Supplementary Note: Side-chain replacements at a modelled antibody interface with a BrnT family toxin

The site considered here poses a mixed chemical problem. A positively charged arginine lies beside a greasy, partly aromatic helical surface, so a binder must offer negative charge and oily bulk within a small area, each in its proper place. The target is a BrnT family toxin from Luteibacter, and the binder is an antibody Fv made of a heavy and a light variable domain. Every structure and every outcome below was computed; nothing was measured in a laboratory.

Target sequence, BrnT family toxin: MTGPRFEWDDEKARKNLSKHGITFTSAAEVFKDAWVLEEPDDRDYSEHRHIAIGVANRQTLFVVFTPRGESIRLISARKAARHEFTRYWNNRLLHA

Starting antibody, heavy and light variable domains: VH: QVQLQQSGTELKKPGASVKISCKATGYDFKFYLMEWIKQRPGHGLEWIGEIFAAIGRTNYNENFKGKATFTANTSSNTVYMQLSSLTSEDSAVYYCARVNSSGAMAYWGQGTLVTVSA VL: DIVMTQSQKFMSTSVGDRVSVTCKASQNSDYLVAWYQEKPGQSPKTLIYSNSKRQSGVPDRFTGSASGTDFTLTITNVQSEDLAEYFCQQYGSYPDTFGGGTKLEIK

Predicted complex (target, then binder):
Amino acid sequence: MTGPRFEWDDEKARKNLSKHGITFTSAAEVFKDAWVLEEPDDRDYSEHRHIAIGVANRQTLFVVFTPRGESIRLISARKAARHEFTRYWNNRLLHA
Amino acid sequence: QVQLQQSGTELKKPGASVKISCKATGYDFKFYLMEWIKQRPGHGLEWIGEIFAAIGRTNYNENFKGKATFTANTSSNTVYMQLSSLTSEDSAVYYCARVNSSGAMAYWGQGTLVTVSA
Amino acid sequence: DIVMTQSQKFMSTSVGDRVSVTCKASQNSDYLVAWYQEKPGQSPKTLIYSNSKRQSGVPDRFTGSASGTDFTLTITNVQSEDLAEYFCQQYGSYPDTFGGGTKLEIK
């Protein structure tokens, strides 16, 4: 009945809100999106980092996270860039 | 082949509004973001914002909120930008542009000159 | 907002030369940078996107590169038709921002 649990570094969450205007609480809602796109983060060196592109609070977000067993550790969240937004919505509109 | 055709030159007085059209051919325009760019001599290029017609999503540069409004008519493959409360600062060439799959502007309209003078 | 600075407003060159137009971003971020060519009386034309990828139909003498916050458009074997204004743009972080432009002139 419960979804995954979320964790994060409070200082990173504060910096993320200041920089991007996105709370990690709202970013976590991306993982309730049935159409979320998840993949390893090839752009960062971290082998354990993943990205999710999905909708939360009527915004399309790009979320960096690390799976931690039954939990998801949020690392950063921002609005999707143009190519990320287009990738998400084209997939959803074609397959929905 | 992708083509963007914009409406013609506009001469306006301060306080008026103007609506610029950008008609798309050669692709299904509602699945691609359409960008709007302002070019004023001495100020280079400024991004005004964008529209994704399939879901009606607009995104505006903060500097243009309240100034610019985007709409689309999917049956005519046309997007519009309305500029309100015109001042001399709004005198510029305005471009529509479609992005490629990477999100870069790849196809540009021919530009629409808007001149605002008393 | 990310400021894109093209410190050279004018550059002079000759046909056959190699020239580099530079652009510096104000912040270290995940950049997507494009380069545009604007000739008098014409709309901008996209040359390079995603830092180094050439737009379809653009000659291979145009190349883009990135190092940290420094971005470069290199034109080898300059042709007379390359005399234009060149703009960089970042589109990796909203809002998109453009450099002030660099006019390439022939001596």

Residues are numbered sequentially along each chain, not by an antibody scheme. In the starting model, target Arg82 formed salt bridges with heavy Glu35, heavy Glu50 and light Asp96. Target Phe85, Trp89 and Leu93 formed the greasy part of the site, met chiefly by heavy Phe31, Leu33, Phe52 and Ile55. At the edge, light Asp30 paired with target Arg43.

The first design carried heavy Phe52 to Arg. This residue sits in the second heavy-chain loop (CDR-H2), where the phenylalanine lay against target Phe85, Trp89 and Leu93. The design was a far poorer predicted binder, and the starting antibody remained the best design so far. Arg52 could not be placed reliably in the model. A likely reason is that a charged side chain is a poor substitute for an aromatic one on so greasy a surface.

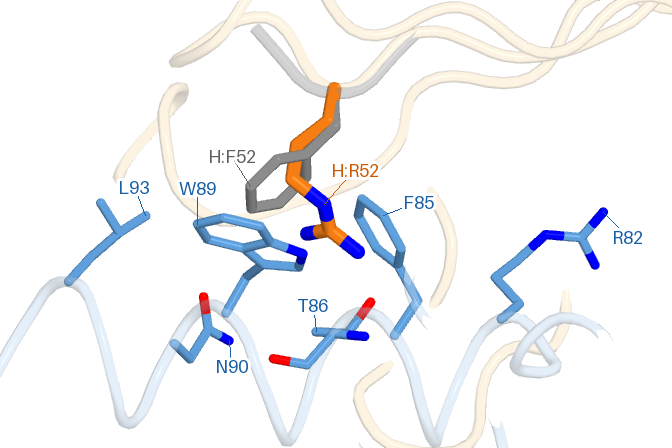
Heavy Phe52 to Arg, with the old side chain gray, the new one orange and target Arg82, Phe85, Thr86, Trp89, Asn90 and Leu93 blue; the variant is laid onto the earlier design's pose. The close-ups each come from a single predicted structure, whose polar contacts are dashed; the discussion ignores those that don't recur across predictions.

Next came light Leu32 to Tyr, in the first light-chain loop (CDR-L1). The leucine had only grazed target His83. This design scored above the starting antibody and became the best design so far. Tyr32 rested more fully against His83, perhaps because its larger aromatic ring offers more surface to the histidine.

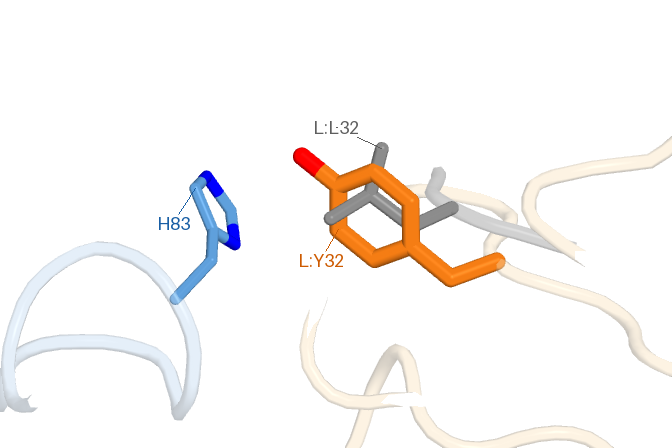
Light Leu32 to Tyr, shown with target His83.

Heavy Phe31 to Leu followed, in the first heavy-chain loop (CDR-H1). Phe31 touched target Asn90, Leu93 and Leu94, and its backbone hydrogen-bonded to Asn90. By the score, the design was level with its parent, which was kept. Leu31 held the same contacts and the same backbone bond, while light Tyr94 lost its contact with target Arg82. Both side chains are oily, which may be why the exchange mattered so little.

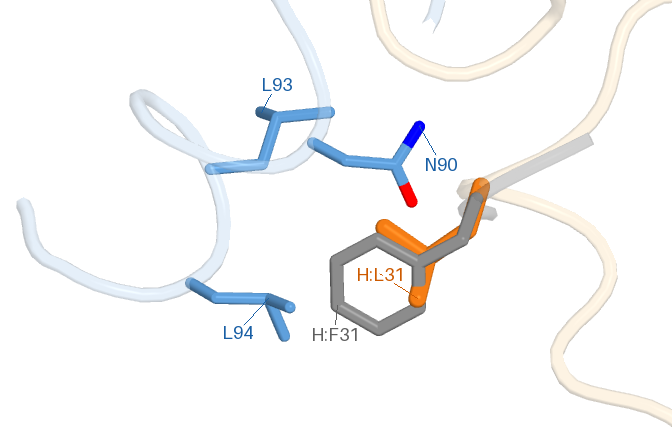
Heavy Phe31 to Leu, shown with target Asn90, Leu93 and Leu94.

Another design changed heavy Leu33 to Phe, also in CDR-H1, where the leucine touched target Arg82 and Phe85. Computed binding went up, and the replacement was carried forward. Phe33 met the same two residues. Nearby, heavy Phe52 gained Thr86 but lost Leu93, and heavy Ile55 gained Phe85. The bulkier aromatic side chain probably fills the space beside Phe85 better.

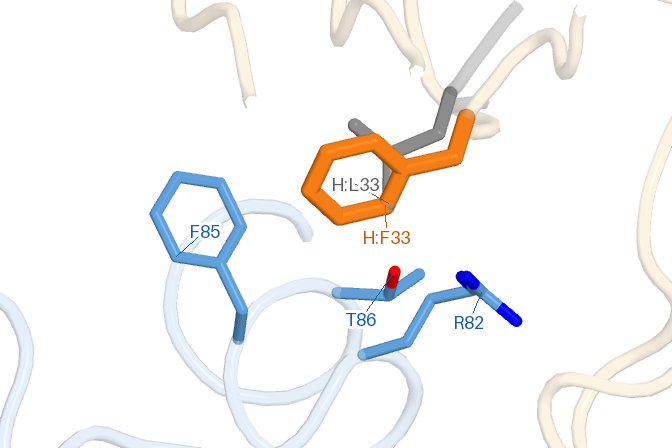
Heavy Leu33 to Phe, shown with target Arg82, Phe85 and Thr86.

Light Asp96 to Val altered the third light-chain loop (CDR-L3), where the aspartate formed a salt bridge with target Arg82. The replacement was predicted to diminish binding severely and was not kept. Val96 made only slight contact with Arg82. Valine has no charge to pair with the arginine, which plausibly accounts for much of the loss.

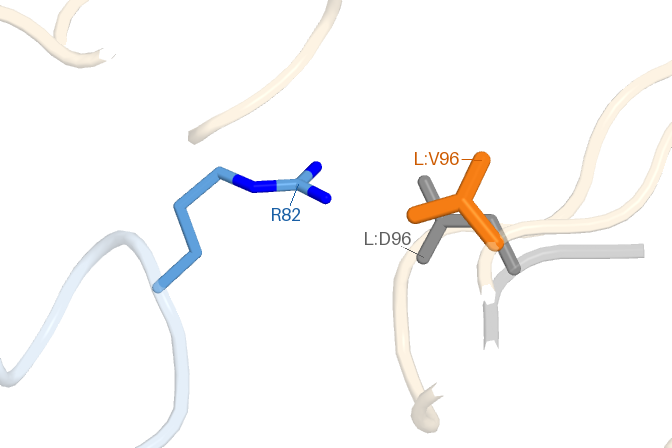
Light Asp96 to Val, shown with target Arg82.

The same aspartate, with the same salt bridge to target Arg82, was then replaced by leucine. This design too was far inferior by the score, and the best design so far stood. Leu96 did lie against Arg82, but without a salt bridge, and heavy Val99 lost its own contact with that arginine. Touching Arg82 with an oily side chain seems not to make up for the missing negative charge.

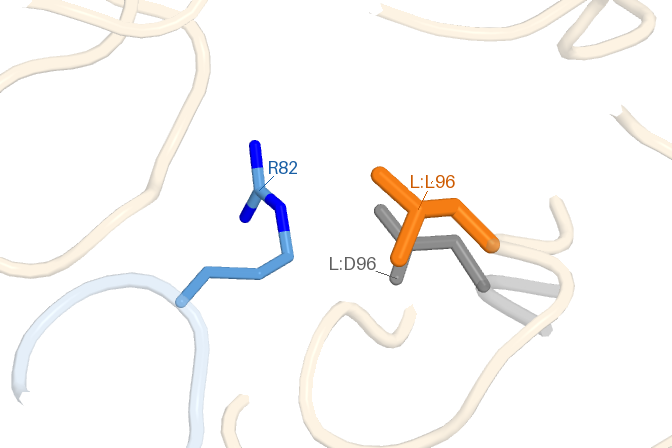
Light Asp96 to Leu, shown with target Arg82.

Two heavy-chain replacements were then combined: Phe31 to Leu and Ala54 to Gly. Phe31 touched target Leu93 and Leu94 and kept its backbone bond to Asn90; Ala54, in CDR-H2, made slight contact with Leu93. The pair was a better predicted binder than its parent and became the best design so far. Leu31 touched Asn90, Leu93 and Leu94, Gly54 still brushed Leu93, and heavy Phe52 regained Leu93. Phe31 to Leu had made no clear difference alone, but that was before Phe33 was present, so the gain cannot be assigned to either replacement.

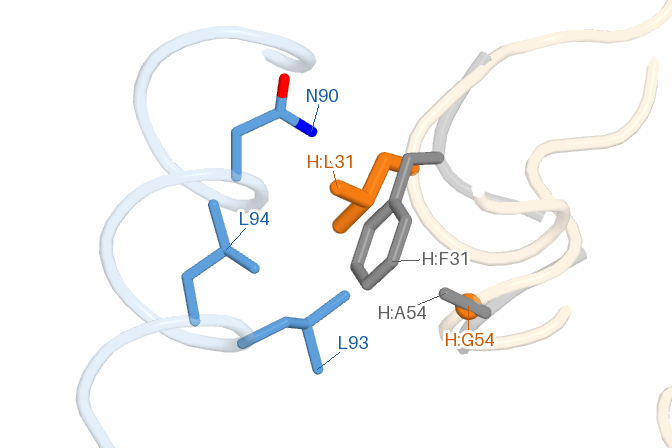
Heavy Phe31 to Leu, made together with Ala54 to Gly, shown with target Asn90, Leu93 and Leu94.

Heavy Leu31 to Pro was paired with heavy Ser101 to Thr. Leu31 touched target Asn90, Leu93 and Leu94 and bonded to Asn90 through its backbone; Ser101, in the third heavy-chain loop (CDR-H3), made slight contact with His83. Computed binding went down sharply, and the pair was dropped. Pro31 kept only Leu93 and lost the backbone bond, heavy Phe52 lost Leu93, and Thr101 touched His83 as lightly as before. Proline's rigid backbone is a plausible cause, though the two replacements were not separated.

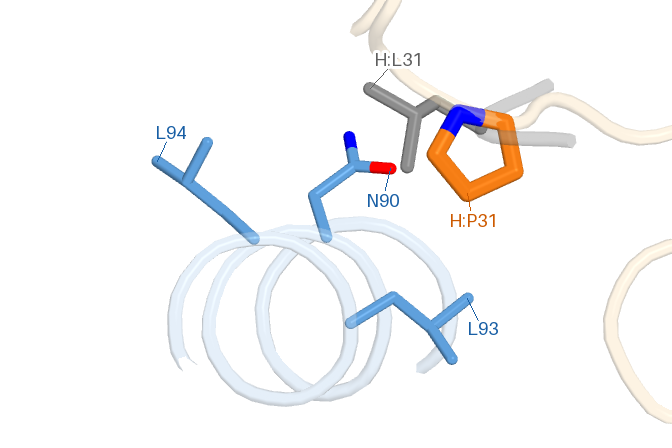
Heavy Leu31 to Pro, made together with Ser101 to Thr, shown with target Asn90, Leu93 and Leu94.

Heavy Arg57 to Glu, in CDR-H2, was joined by heavy Ser102 to Ala, in CDR-H3. Arg57 lay against target Phe85, and Ser102 had a slight contact with His83. The score barely moved, and the parent was retained. Glu57 still touched Phe85 and Ala102 still brushed His83. The contact with Phe85 evidently does not depend on a positive charge at position 57.

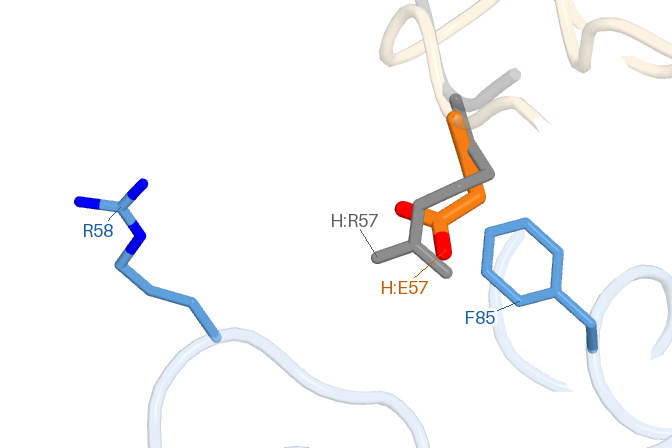
Heavy Arg57 to Glu, made together with Ser102 to Ala, shown with target Arg58 and Phe85.

Heavy Ser101 to Leu was made alone, starting from a serine with only a slight contact to target His83. The design scored neither clearly above nor clearly below its parent, which stayed in place. Leu101 reached Thr86 and Asn90 as well as His83, but all these contacts were light, which may be why the added bulk brought no clear benefit.

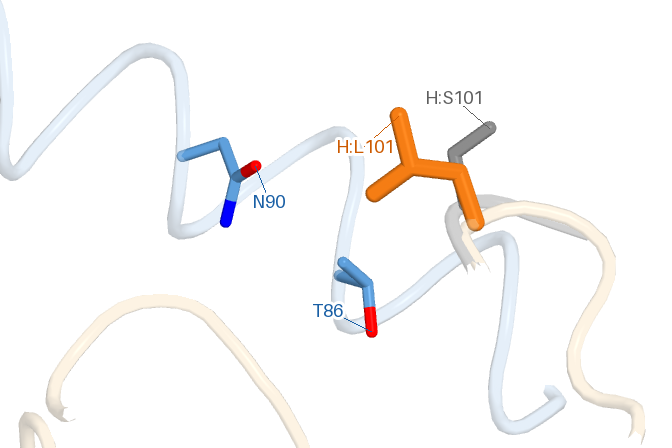
Heavy Ser101 to Leu, shown with target Thr86 and Asn90.

In another design heavy Ile55 in CDR-H2, resting against target Phe85 and Trp89, became Val. Predicted binding was essentially unchanged, and isoleucine was kept. Val55 touched the same two residues. The side chains are both oily and differ little in size, so a small effect is unsurprising.

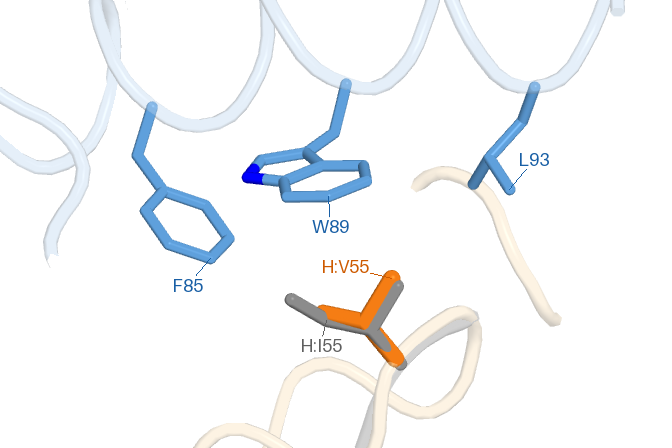
Heavy Ile55 to Val, shown with target Phe85, Trp89 and Leu93.

Heavy Ile55 to Val and heavy Ser101 to Leu were then made together. Their starting contacts were those already described: Phe85 and Trp89 for Ile55, a light touch on His83 for Ser101. The combination matched its parent by the score and was not adopted. Val55 kept both partners, and Leu101 again lightly touched His83, Thr86 and Asn90. Two replacements that were near neutral singly remained so together.

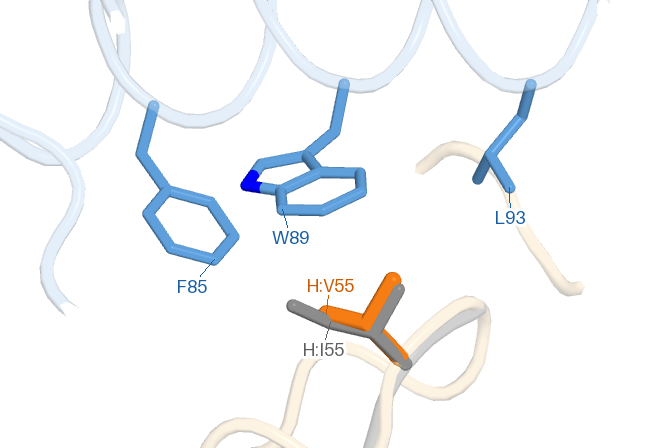
Heavy Ile55 to Val, made together with Ser101 to Leu, shown with target Phe85, Trp89 and Leu93.

Heavy Ser102 to Thr tested a slightly larger side chain at a CDR-H3 position that only skimmed target His83. No clear difference in predicted binding resulted, and serine remained. Thr102 touched His83 just as lightly. So slight a contact probably gives the extra bulk little to act on.

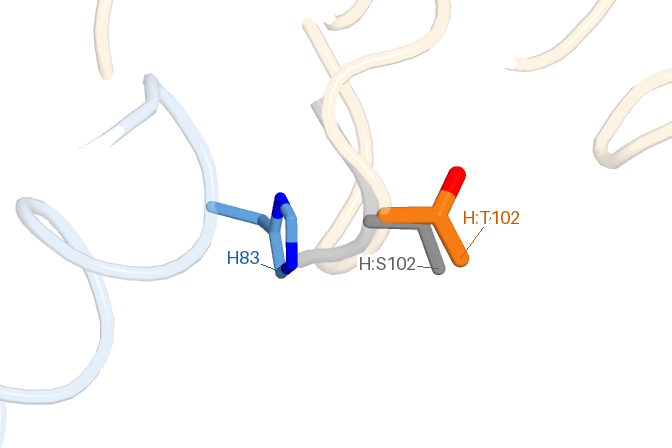
Heavy Ser102 to Thr, shown with target His83.

Heavy Asp28 to Asn, in CDR-H1, was combined with heavy Ile55 to Val. Asp28 had a faint contact with target Leu94, and Ile55 met Phe85 and Trp89. The design was on a par with the best design so far and did not displace it. Asn28 had no lasting contact with the target, while Val55 held both of its partners. Position 28 appears too peripheral for its charge to matter much here.

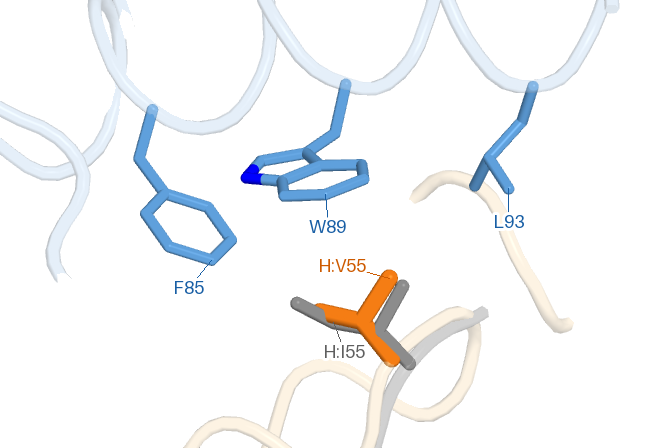
Heavy Ile55 to Val, made together with Asp28 to Asn, shown with target Phe85, Trp89 and Leu93.

Light Tyr32 was returned to Leu. In the current model the tyrosine made only slight contact with target His83. The reversal left the score about where it was, and tyrosine was retained. Leu32 had no lasting contact with the target. The earlier benefit of Tyr32 may therefore have depended on the surrounding sequence, a point the contacts do not settle.

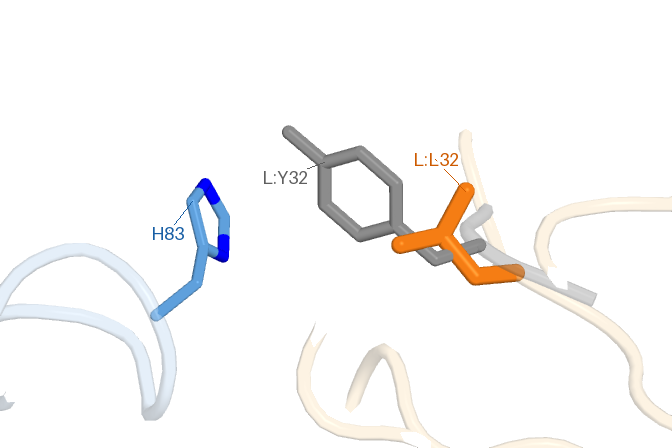
Light Tyr32 to Leu, shown with target His83.

Heavy Gly54 to Leu was paired with light Tyr94 to Lys. Gly54 brushed target Leu93, and Tyr94, in CDR-L3, lay against Arg82. The pair was a far poorer predicted binder and was rejected. Neither new side chain could be placed dependably. Lysine brings positive charge towards an arginine, and leucine adds bulk where glycine had none; either could be responsible.

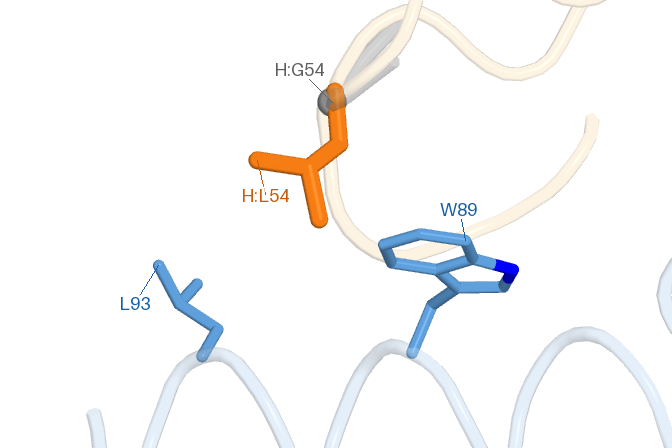
Heavy Gly54 to Leu, made together with light Tyr94 to Lys, shown with target Trp89 and Leu93.

Heavy Ser102 to Arg was combined with light Tyr94 to His. Ser102 grazed target His83, and Tyr94 rested against Arg82. Predicted binding held steady, so the parent was kept. Arg102 still only grazed His83, and His94 had no lasting contact with the target. The tyrosine's contact with Arg82 therefore seems dispensable, at least in this pairing.

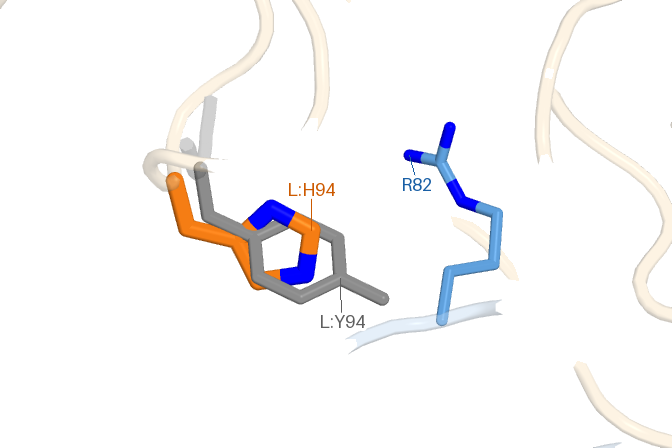
Light Tyr94 to His, made together with heavy Ser102 to Arg, shown with target Arg82.

The overall best was the design carrying light Leu32 to Tyr and heavy Leu33 to Phe, Phe31 to Leu and Ala54 to Gly. It scored far above the starting antibody, with a confidently modelled interface.

Final antibody, heavy and light variable domains: VH: QVQLQQSGTELKKPGASVKISCKATGYDFKLYFMEWIKQRPGHGLEWIGEIFAGIGRTNYNENFKGKATFTANTSSNTVYMQLSSLTSEDSAVYYCARVNSSGAMAYWGQGTLVTVSA VL: DIVMTQSQKFMSTSVGDRVSVTCKASQNSDYYVAWYQEKPGQSPKTLIYSNSKRQSGVPDRFTGSASGTDFTLTITNVQSEDLAEYFCQQYGSYPDTFGGGTKLEIK

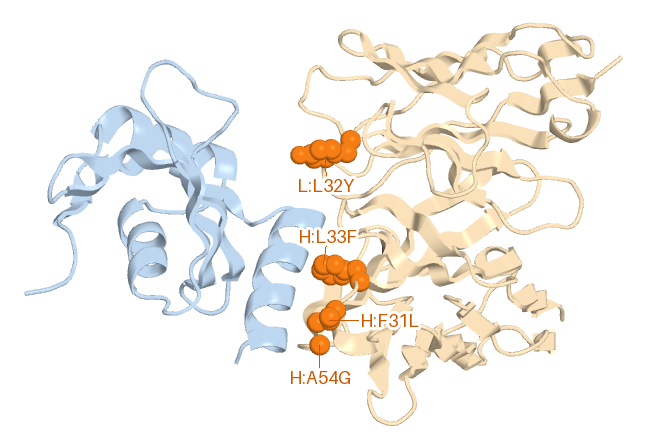
The whole final complex, with the target pale blue, the binder pale orange and the side chains that differ from the start shown as orange spheres.

Taken together, the predictions favor a binder that surrounds target Arg82 with negative charge and covers Phe85, Trp89 and Leu93 with oily side chains. Light position 96 calls for an acid: valine and leucine both fared far worse. Heavy Glu35 and Glu50 also pair with Arg82 and are sensible to keep, although neither was varied. Heavy position 52 favors an aromatic side chain over arginine, and heavy position 33 favors phenylalanine over leucine. At heavy position 55, isoleucine and valine serve about equally.

Heavy position 31 accepts phenylalanine or leucine, whereas proline is best avoided, with the caution that it was tried only alongside another replacement. Glycine at heavy position 54 belonged to a favorable pair, and leucine there to a very unfavorable one, so small is the safer choice but not a proven need. Lysine at light position 94 carries the same doubt, while histidine there was tolerated. Tyrosine at light position 32 helped early but showed no clear advantage later. Heavy positions 28, 57, 101 and 102 mostly tolerated change, which leaves them freer for other design needs.